A binder for this site on ATP synthase mitochondrial F1 complex assembly factor 1, from the Chlorella clade, faced a mixed chemical problem. It had to cover aromatic and aliphatic side chains while accommodating the charges and exposed backbone around them.

The target sequence: MQAARGGSKAAQSLWQLYVQQRGHSIGSSLPSSKNLWDVVNRQRMEPHGAEAVRDIWMEFHADPAKNRIATGLTAPRYLKFQENAAQSPIFVLPVFKGPNAFENFMVQCQLPLVLFTTLEEYKQRGPSAQPHMVLTHYTELMSDKNIVLVRGDILQPTICSRGEAEQLTRLLHDFYTQDQKYSFVHAFNHRQADFDYKRMLDSMGHDTAQLPRD

The starting design, a 71-residue minibinder with three helices: MTEEELFEKLKKDIEEFKKKYPAVNSNPLLALLVLAKPGLKIDGTPFKNGEEMYEYYKKELEEFEKLIKKQ

In silico complex, binder last:
Amino acid sequence: MQAARGGSKAAQSLWQLYVQQRGHSIGSSLPSSKNLWDVVNRQRMEPHGAEAVRDIWMEFHADPAKNRIATGLTAPRYLKFQENAAQSPIFVLPVFKGPNAFENFMVQCQLPLVLFTTLEEYKQRGPSAQPHMVLTHYTELMSDKNIVLVRGDILQPTICSRGEAEQLTRLLHDFYTQDQKYSFVHAFNHRQADFDYKRMLDSMGHDTAQLPRD
Amino acid sequence: MTEEELFEKLKKDIEEFKKKYPAVNSNPLLALLVLAKPGLKIDGTPFKNGEEMYEYYKKELEEFEKLIKKQ
């Protein structure tokens, strides 16, 4: 039998390994639970429209000493993200660390979760690599208020700062919801010979003269 | 060997690695190819030439194999 992607249970996704390990070490009470009302008080959110809900959500996560971030998406933007993430569940995104250096994050979409893991983590830990940041998308208010609330939990803050997590989140949502940017995501998943990381970095505004040519 | 030939050699090495370890998640290997094509190290800095690129990523595959064998 050919070892197709679905033919081996031992070839688990990074998300599956992450969930298994967190379940054993943390139990069932994860910060990234599927239920928004385990995170915030429903009565505080319910009487408000989308703009106020977003403000409450952002204030709830404002403490810079906490290793978490927050943002929000409109319902149409989330639905586009959801559709594209289902078709193209993996990607790579950079975080720049200096003029000639950046950290590359593997992105794995298993909505409502998105996992971010550096390639250096894979170098150091191989199959035991752990994500550095995890996003959770909460859809409970999508139909009624046209908003999806997003929380990021930073598991390795020495590697991924709050500002870097916010940048990764913004890049993720932009690349998965803007047609021009999504062409890179689609190529990475489905047409890898056509994927051009240097061209992607150029579209993000970085000078190609400082990077090797393709 | 040209840079293109060295990149194709790395692709073959990775394909052989995936066949040897079909149970291992191959997503990190795809990311290595994405970086190798433009000549970038894991930290995003450039290689001097294709020979440095190939030796670097060959070494990364060897180190990944060691971690697999520890399981």

All structures and binding changes here came from computation on predicted interfaces, not from measurement. At the start, the binder's helix 2 lay against target L119, F188, F195 and Y197, the following loop hydrogen-bonded to target F102 and N104, and helix 3 ran alongside target K123 to P127. Each round edited the parent, meaning the best design so far.

## Round 1: G39->L

Against the parent, G39->L was predicted to give a poorer binder. This loop glycine had no consistent target contact, and the variant could not be placed reliably on the target. Glycine allows backbone angles that leucine resists, so the loop's shape may have suffered.

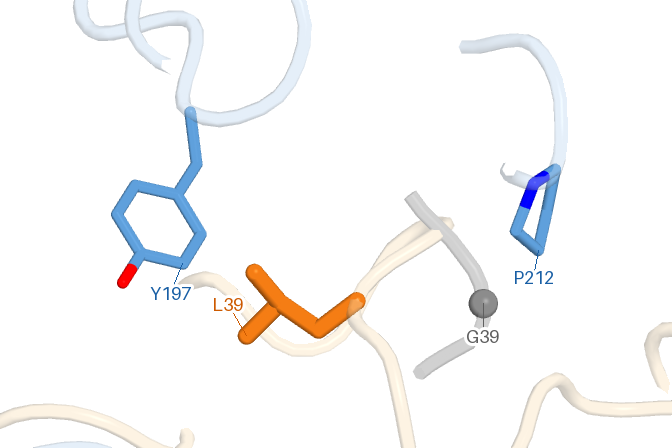
G39->L laid onto the parent's pose near target Y197 and P212, with the old side chain gray, the new one orange and target residues blue. Only one of the repeated predictions is pictured each time, with dashes for its possible hydrogen bonds; the text goes by what most predictions agree on, which may be fewer bonds.

## Round 2: P38->K

The P38->K variant was predicted to bind less tightly than the parent. The loop proline had grazed target K198, and the variant had no dependable pose. Lysine may have loosened the backbone while bringing like charges together.

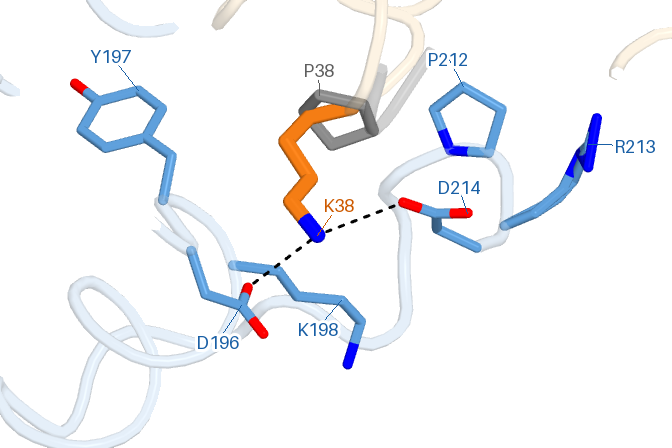
P38->K near target D196, Y197, K198 and R213.

## Round 3: L30->M and L40->A

Predicted affinity after L30->M and L40->A was reduced. Binder L30, in helix 2, had rested against target Q192, while L40, in the loop, brushed target F102. Methionine is more flexible than leucine and alanine smaller, but the variant's placement was uncertain and neither edit could be blamed alone.

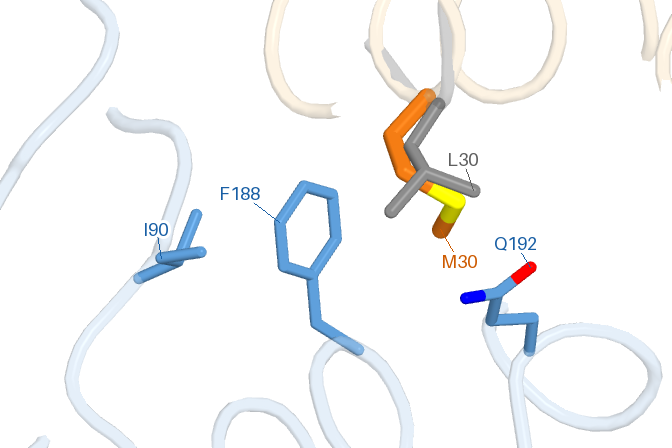
L30->M near target I90, F188 and Q192.

## Round 4: A23->E and P38->R

Together, A23->E and P38->R were predicted to leave a poorer binder than the parent. Both loop positions had made glancing contacts, A23 with target S8 and A11, and P38 with target K198. No reliable pose emerged. As in round 2, a positive residue replaced the proline, suggesting a shared cause, though the second edit clouded the comparison.

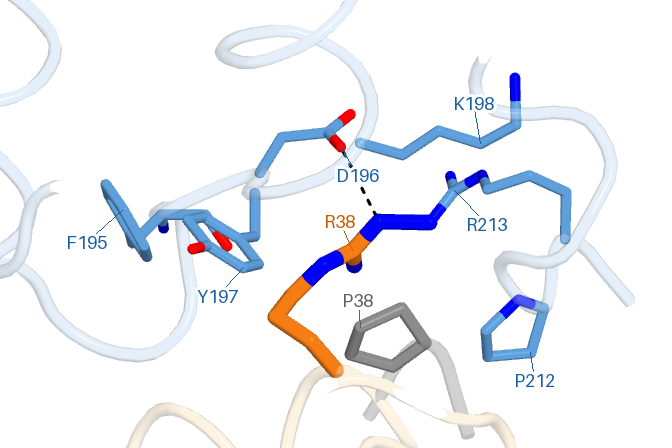
P38->R near target D196, K198 and R213.

## Round 5: E3->K and L35->Q

The variant with E3->K and L35->Q was computed to bind less tightly. Binder E3, in helix 1, had no lasting target contact, whereas L35, in helix 2, nestled against target N104, L119 and Y197. A polar amide could be costly in that largely nonpolar setting, but the edits were not separated and the new pose was unresolved.

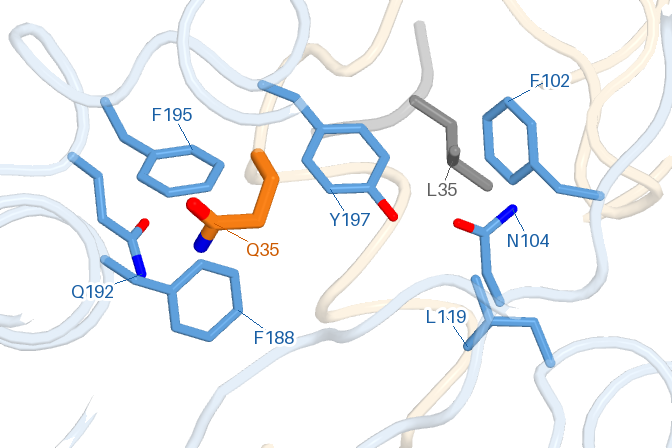
L35->Q laid onto the parent's pose near target N104, L119 and Y197.

## Round 6: G39->V and T45->H

After G39->V and T45->H, predicted affinity fell, and the starting design remained the parent. Of these loop residues, G39 had no steady partner and T45 only skimmed target N100. The variant could not be positioned with confidence. Losing the glycine may again have strained the loop, although histidine could have contributed.

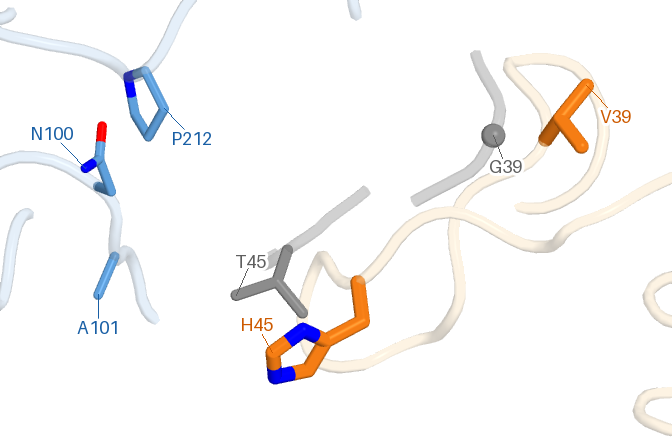
G39->V and T45->H near target N100, A101 and P212.

## Round 7: P28->F

Against the parent, P28->F was predicted to give a far better binder, and it was carried forward. Near the start of helix 2, proline had contacted target Y122. Phenylalanine kept that contact and reached target L119, while binder L30 gained target F188. The larger ring probably covered hydrophobic surface that proline could not reach.

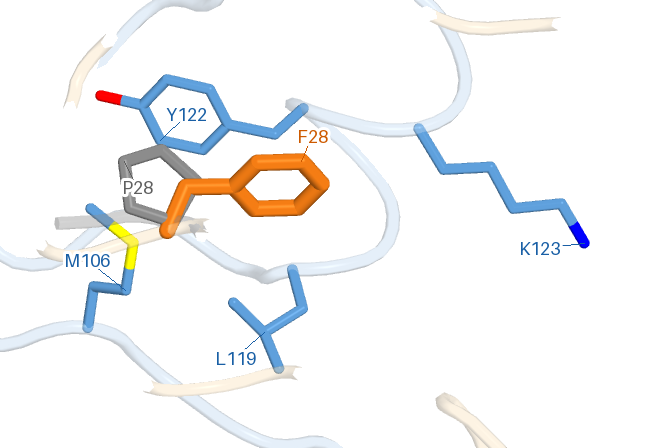
P28->F near target M106, L119, Y122 and K123.

## Round 8: I42->H

The I42->H variant was predicted to bind far less tightly than its new parent. This loop position kept its backbone hydrogen bond to target N104 and its contact with target L119, but lost target K123. A flat, polar ring perhaps suited leucine and the hydrocarbon stem of lysine less well than isoleucine had.

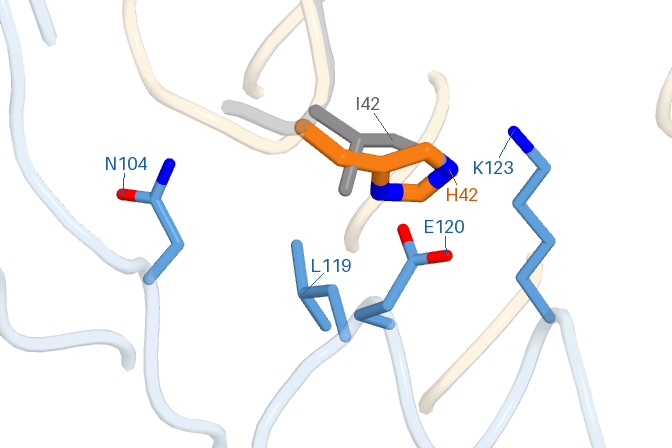
I42->H near target N104, L119, E120 and K123.

## Round 9: L67->E

Computed affinity after L67->E was reduced. In helix 3, leucine had lain against target G126, whereas glutamate only brushed target Q124 and G126. A carboxylate is costly to remove from water, which may explain the looser contact.

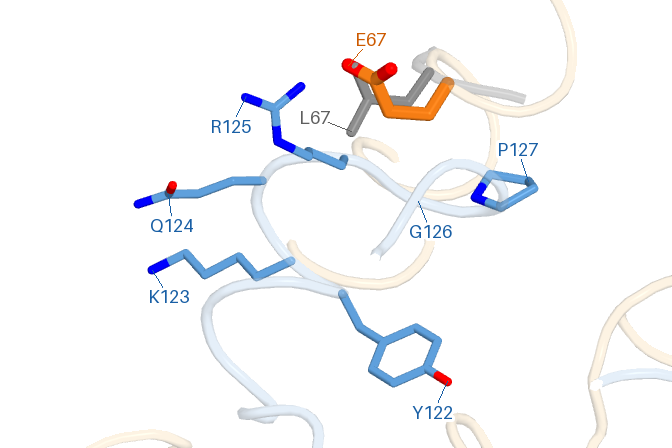
L67->E near target Q124, R125 and G126.

## Round 10: A23->E and L67->V

Together, A23->E and L67->V were predicted to make a better binder, which became the parent. Binder position 23, by then without a regular partner, gained a faint contact with target P127. Valine leaned on target R125, where leucine had met G126.

Elsewhere, binder N25, L35 and F64 gained packing against target Y122, F102 and K123 respectively, while binder I42 lost target L119. The interface may have settled more snugly, but neither edit could take the credit alone.

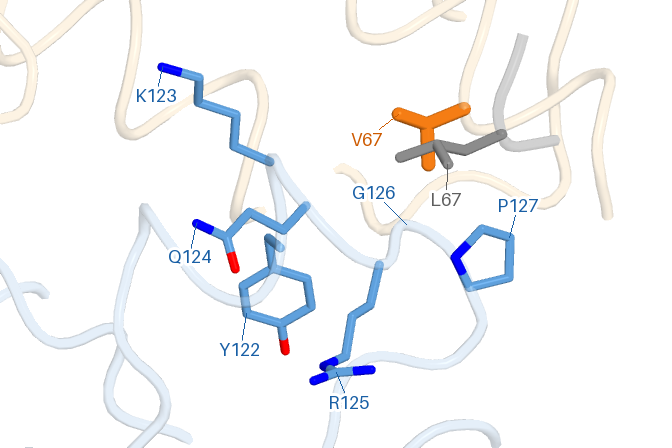
L67->V near target Q124, R125, G126 and P127.

## Round 11: G44->I and K48->I

The variant carrying G44->I and K48->I was modelled as binding far less tightly than the parent. In the loop, G44 had lightly touched target N100, F102 and N104, and K48 had grazed target R213. No trustworthy pose remained. A branched side chain at 44 might have crowded the target's strand, though its effect was not isolated.

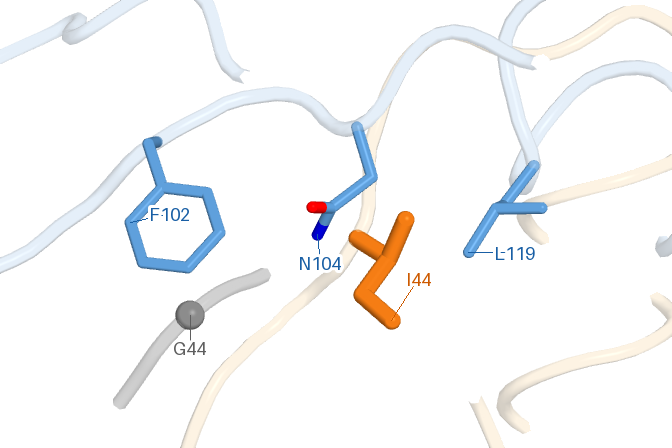
G44->I laid onto the parent's pose near target F102, N104 and L119.

## Round 12: V34->A

Predicted affinity after V34->A improved, and the edit was kept. In helix 2, valine had contacted target F188, F195 and Y197, while alanine retained only F195. The pose shifted, however. Binder N25 gained target M106 and exchanged its side-chain hydrogen bond to target Y122 for one from its backbone, and binder N27 gained a hydrogen bond to the backbone of target F91. Trimming the side chain apparently let the helix reseat, trading local packing for a better fit elsewhere.

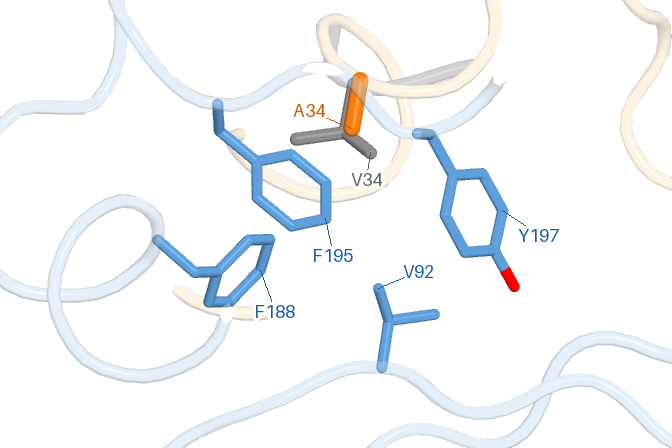
V34->A near target V92, F188, F195 and Y197.

## Round 13: L35->F and T45->K

Against the parent, L35->F with T45->K was predicted to leave a far poorer binder. Phenylalanine kept target N104 and Y197 and added V92 and L119, but lost F102. Lysine gave up threonine's light contacts with target N100 and A101.

Despite other new contacts, including a hydrogen bond from binder N25 to target Q108, the N25 and N27 interactions gained in round 12 disappeared. The bulkier ring may have unseated the helix, but lysine's share was unknown.

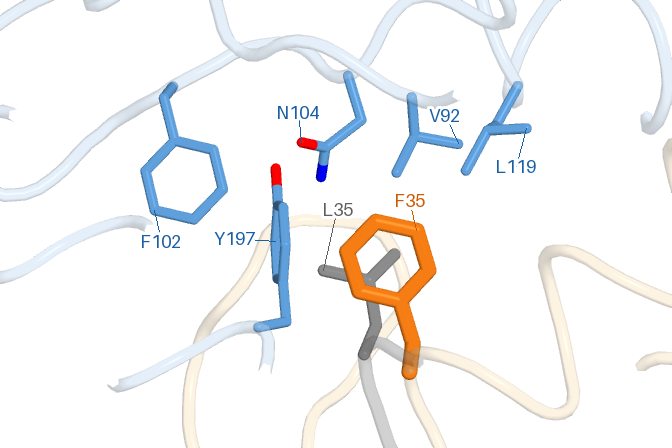
L35->F near target V92, F102, N104, L119 and Y197.

## Round 14: F64->Y

The F64->Y variant was expected to bind far less tightly than the parent. In helix 3, phenylalanine had covered target Y122, K123 and G126, and tyrosine kept only G126. Binder A34 gained target F188, but the round 12 gains vanished again. There may have been no room for the added hydroxyl.

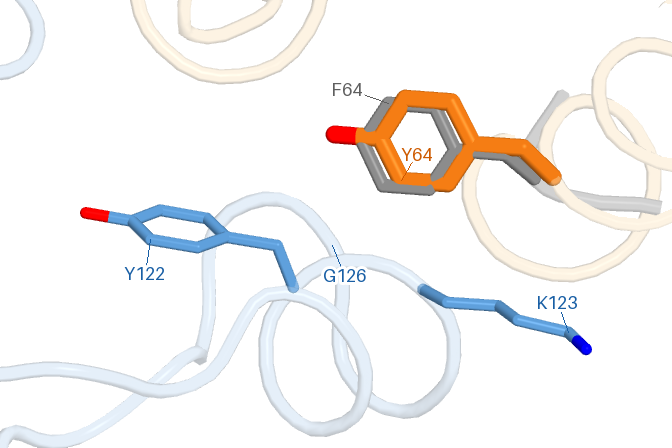
F64->Y near target Y122, K123 and G126.

## Round 15: E60->W

After E60->W, predicted affinity dropped sharply. This helix 3 glutamate had both rested against target K123 and formed a salt bridge with it. Tryptophan preserved the contact but not the charge pairing, and the round 12 gains were also lost. The salt bridge probably helped position the binder, although added bulk could also have mattered.

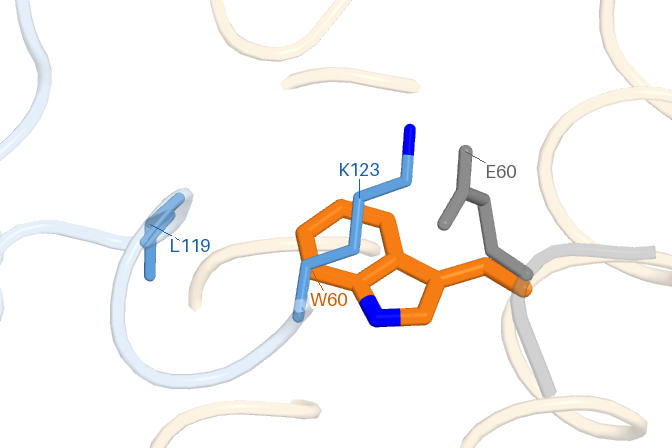
E60->W near target L119 and K123.

## Round 16: G44->W

Against the parent, G44->W was predicted to give a far poorer binder. Glycine had just reached target N100, F102 and N104, and the variant had no credible placement. Consistent with round 11, this single edit suggested that the loop needed glycine's small size or backbone freedom.

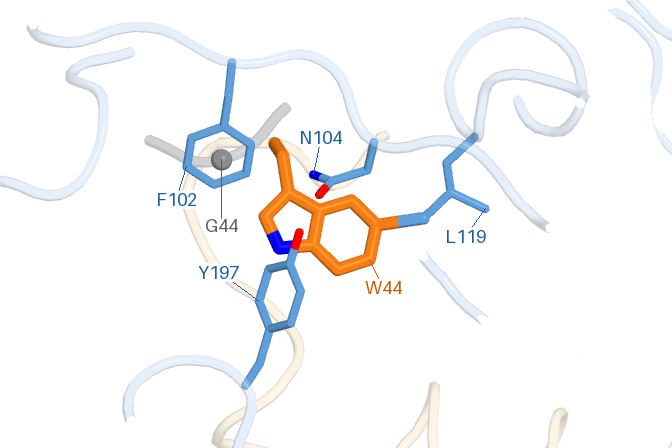
G44->W near target F102, N104, L119 and Y197.

## What the predictions favored

The best design came from round 12 and carried A23->E, P28->F, V34->A and L67->V. It had a confidently modelled interface and was predicted to bind far better than the start.

Its sequence: MTEEELFEKLKKDIEEFKKKYPEVNSNFLLALLALAKPGLKIDGTPFKNGEEMYEYYKKELEEFEKVIKKQ

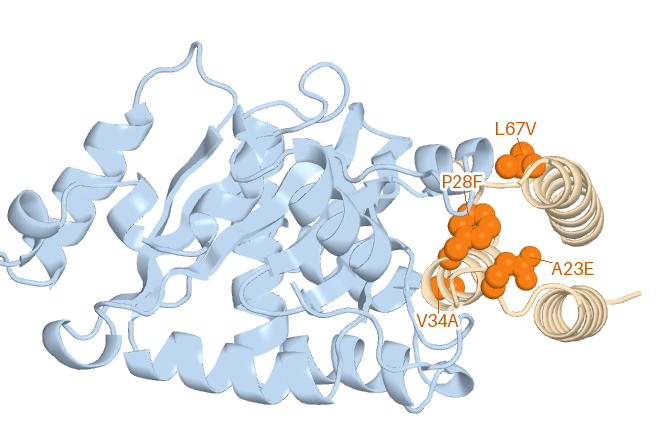
The whole final complex, with the target pale blue, the binder pale orange and side chains that differ from the start as orange spheres.

On the binder's helix 2, the predictions favored nonpolar side chains of the appropriate size: phenylalanine at 28 against target M106, L119, Y122 and K123, alanine at 34 against target F195, and leucine at 35 against target F102, N104 and Y197. Binder N25, N27 and K37 supplied hydrogen bonds around this core, as did the backbone of binder I42 and D43.

On helix 3, they favored glutamate at 60 to pair with target K123, and phenylalanine at 64 against target Y122, K123 and G126. A nonpolar residue seemed to suit 67, though valine was tried only alongside another edit.

The predictions disfavored bulky replacements for the binder's loop glycines 39 and 44, a positive residue in place of P38, histidine at 42, tryptophan at 60, tyrosine at 64 and glutamate at 67. Less certainly, since the evidence came from paired edits, they also argued against a more polar or larger side chain at 35.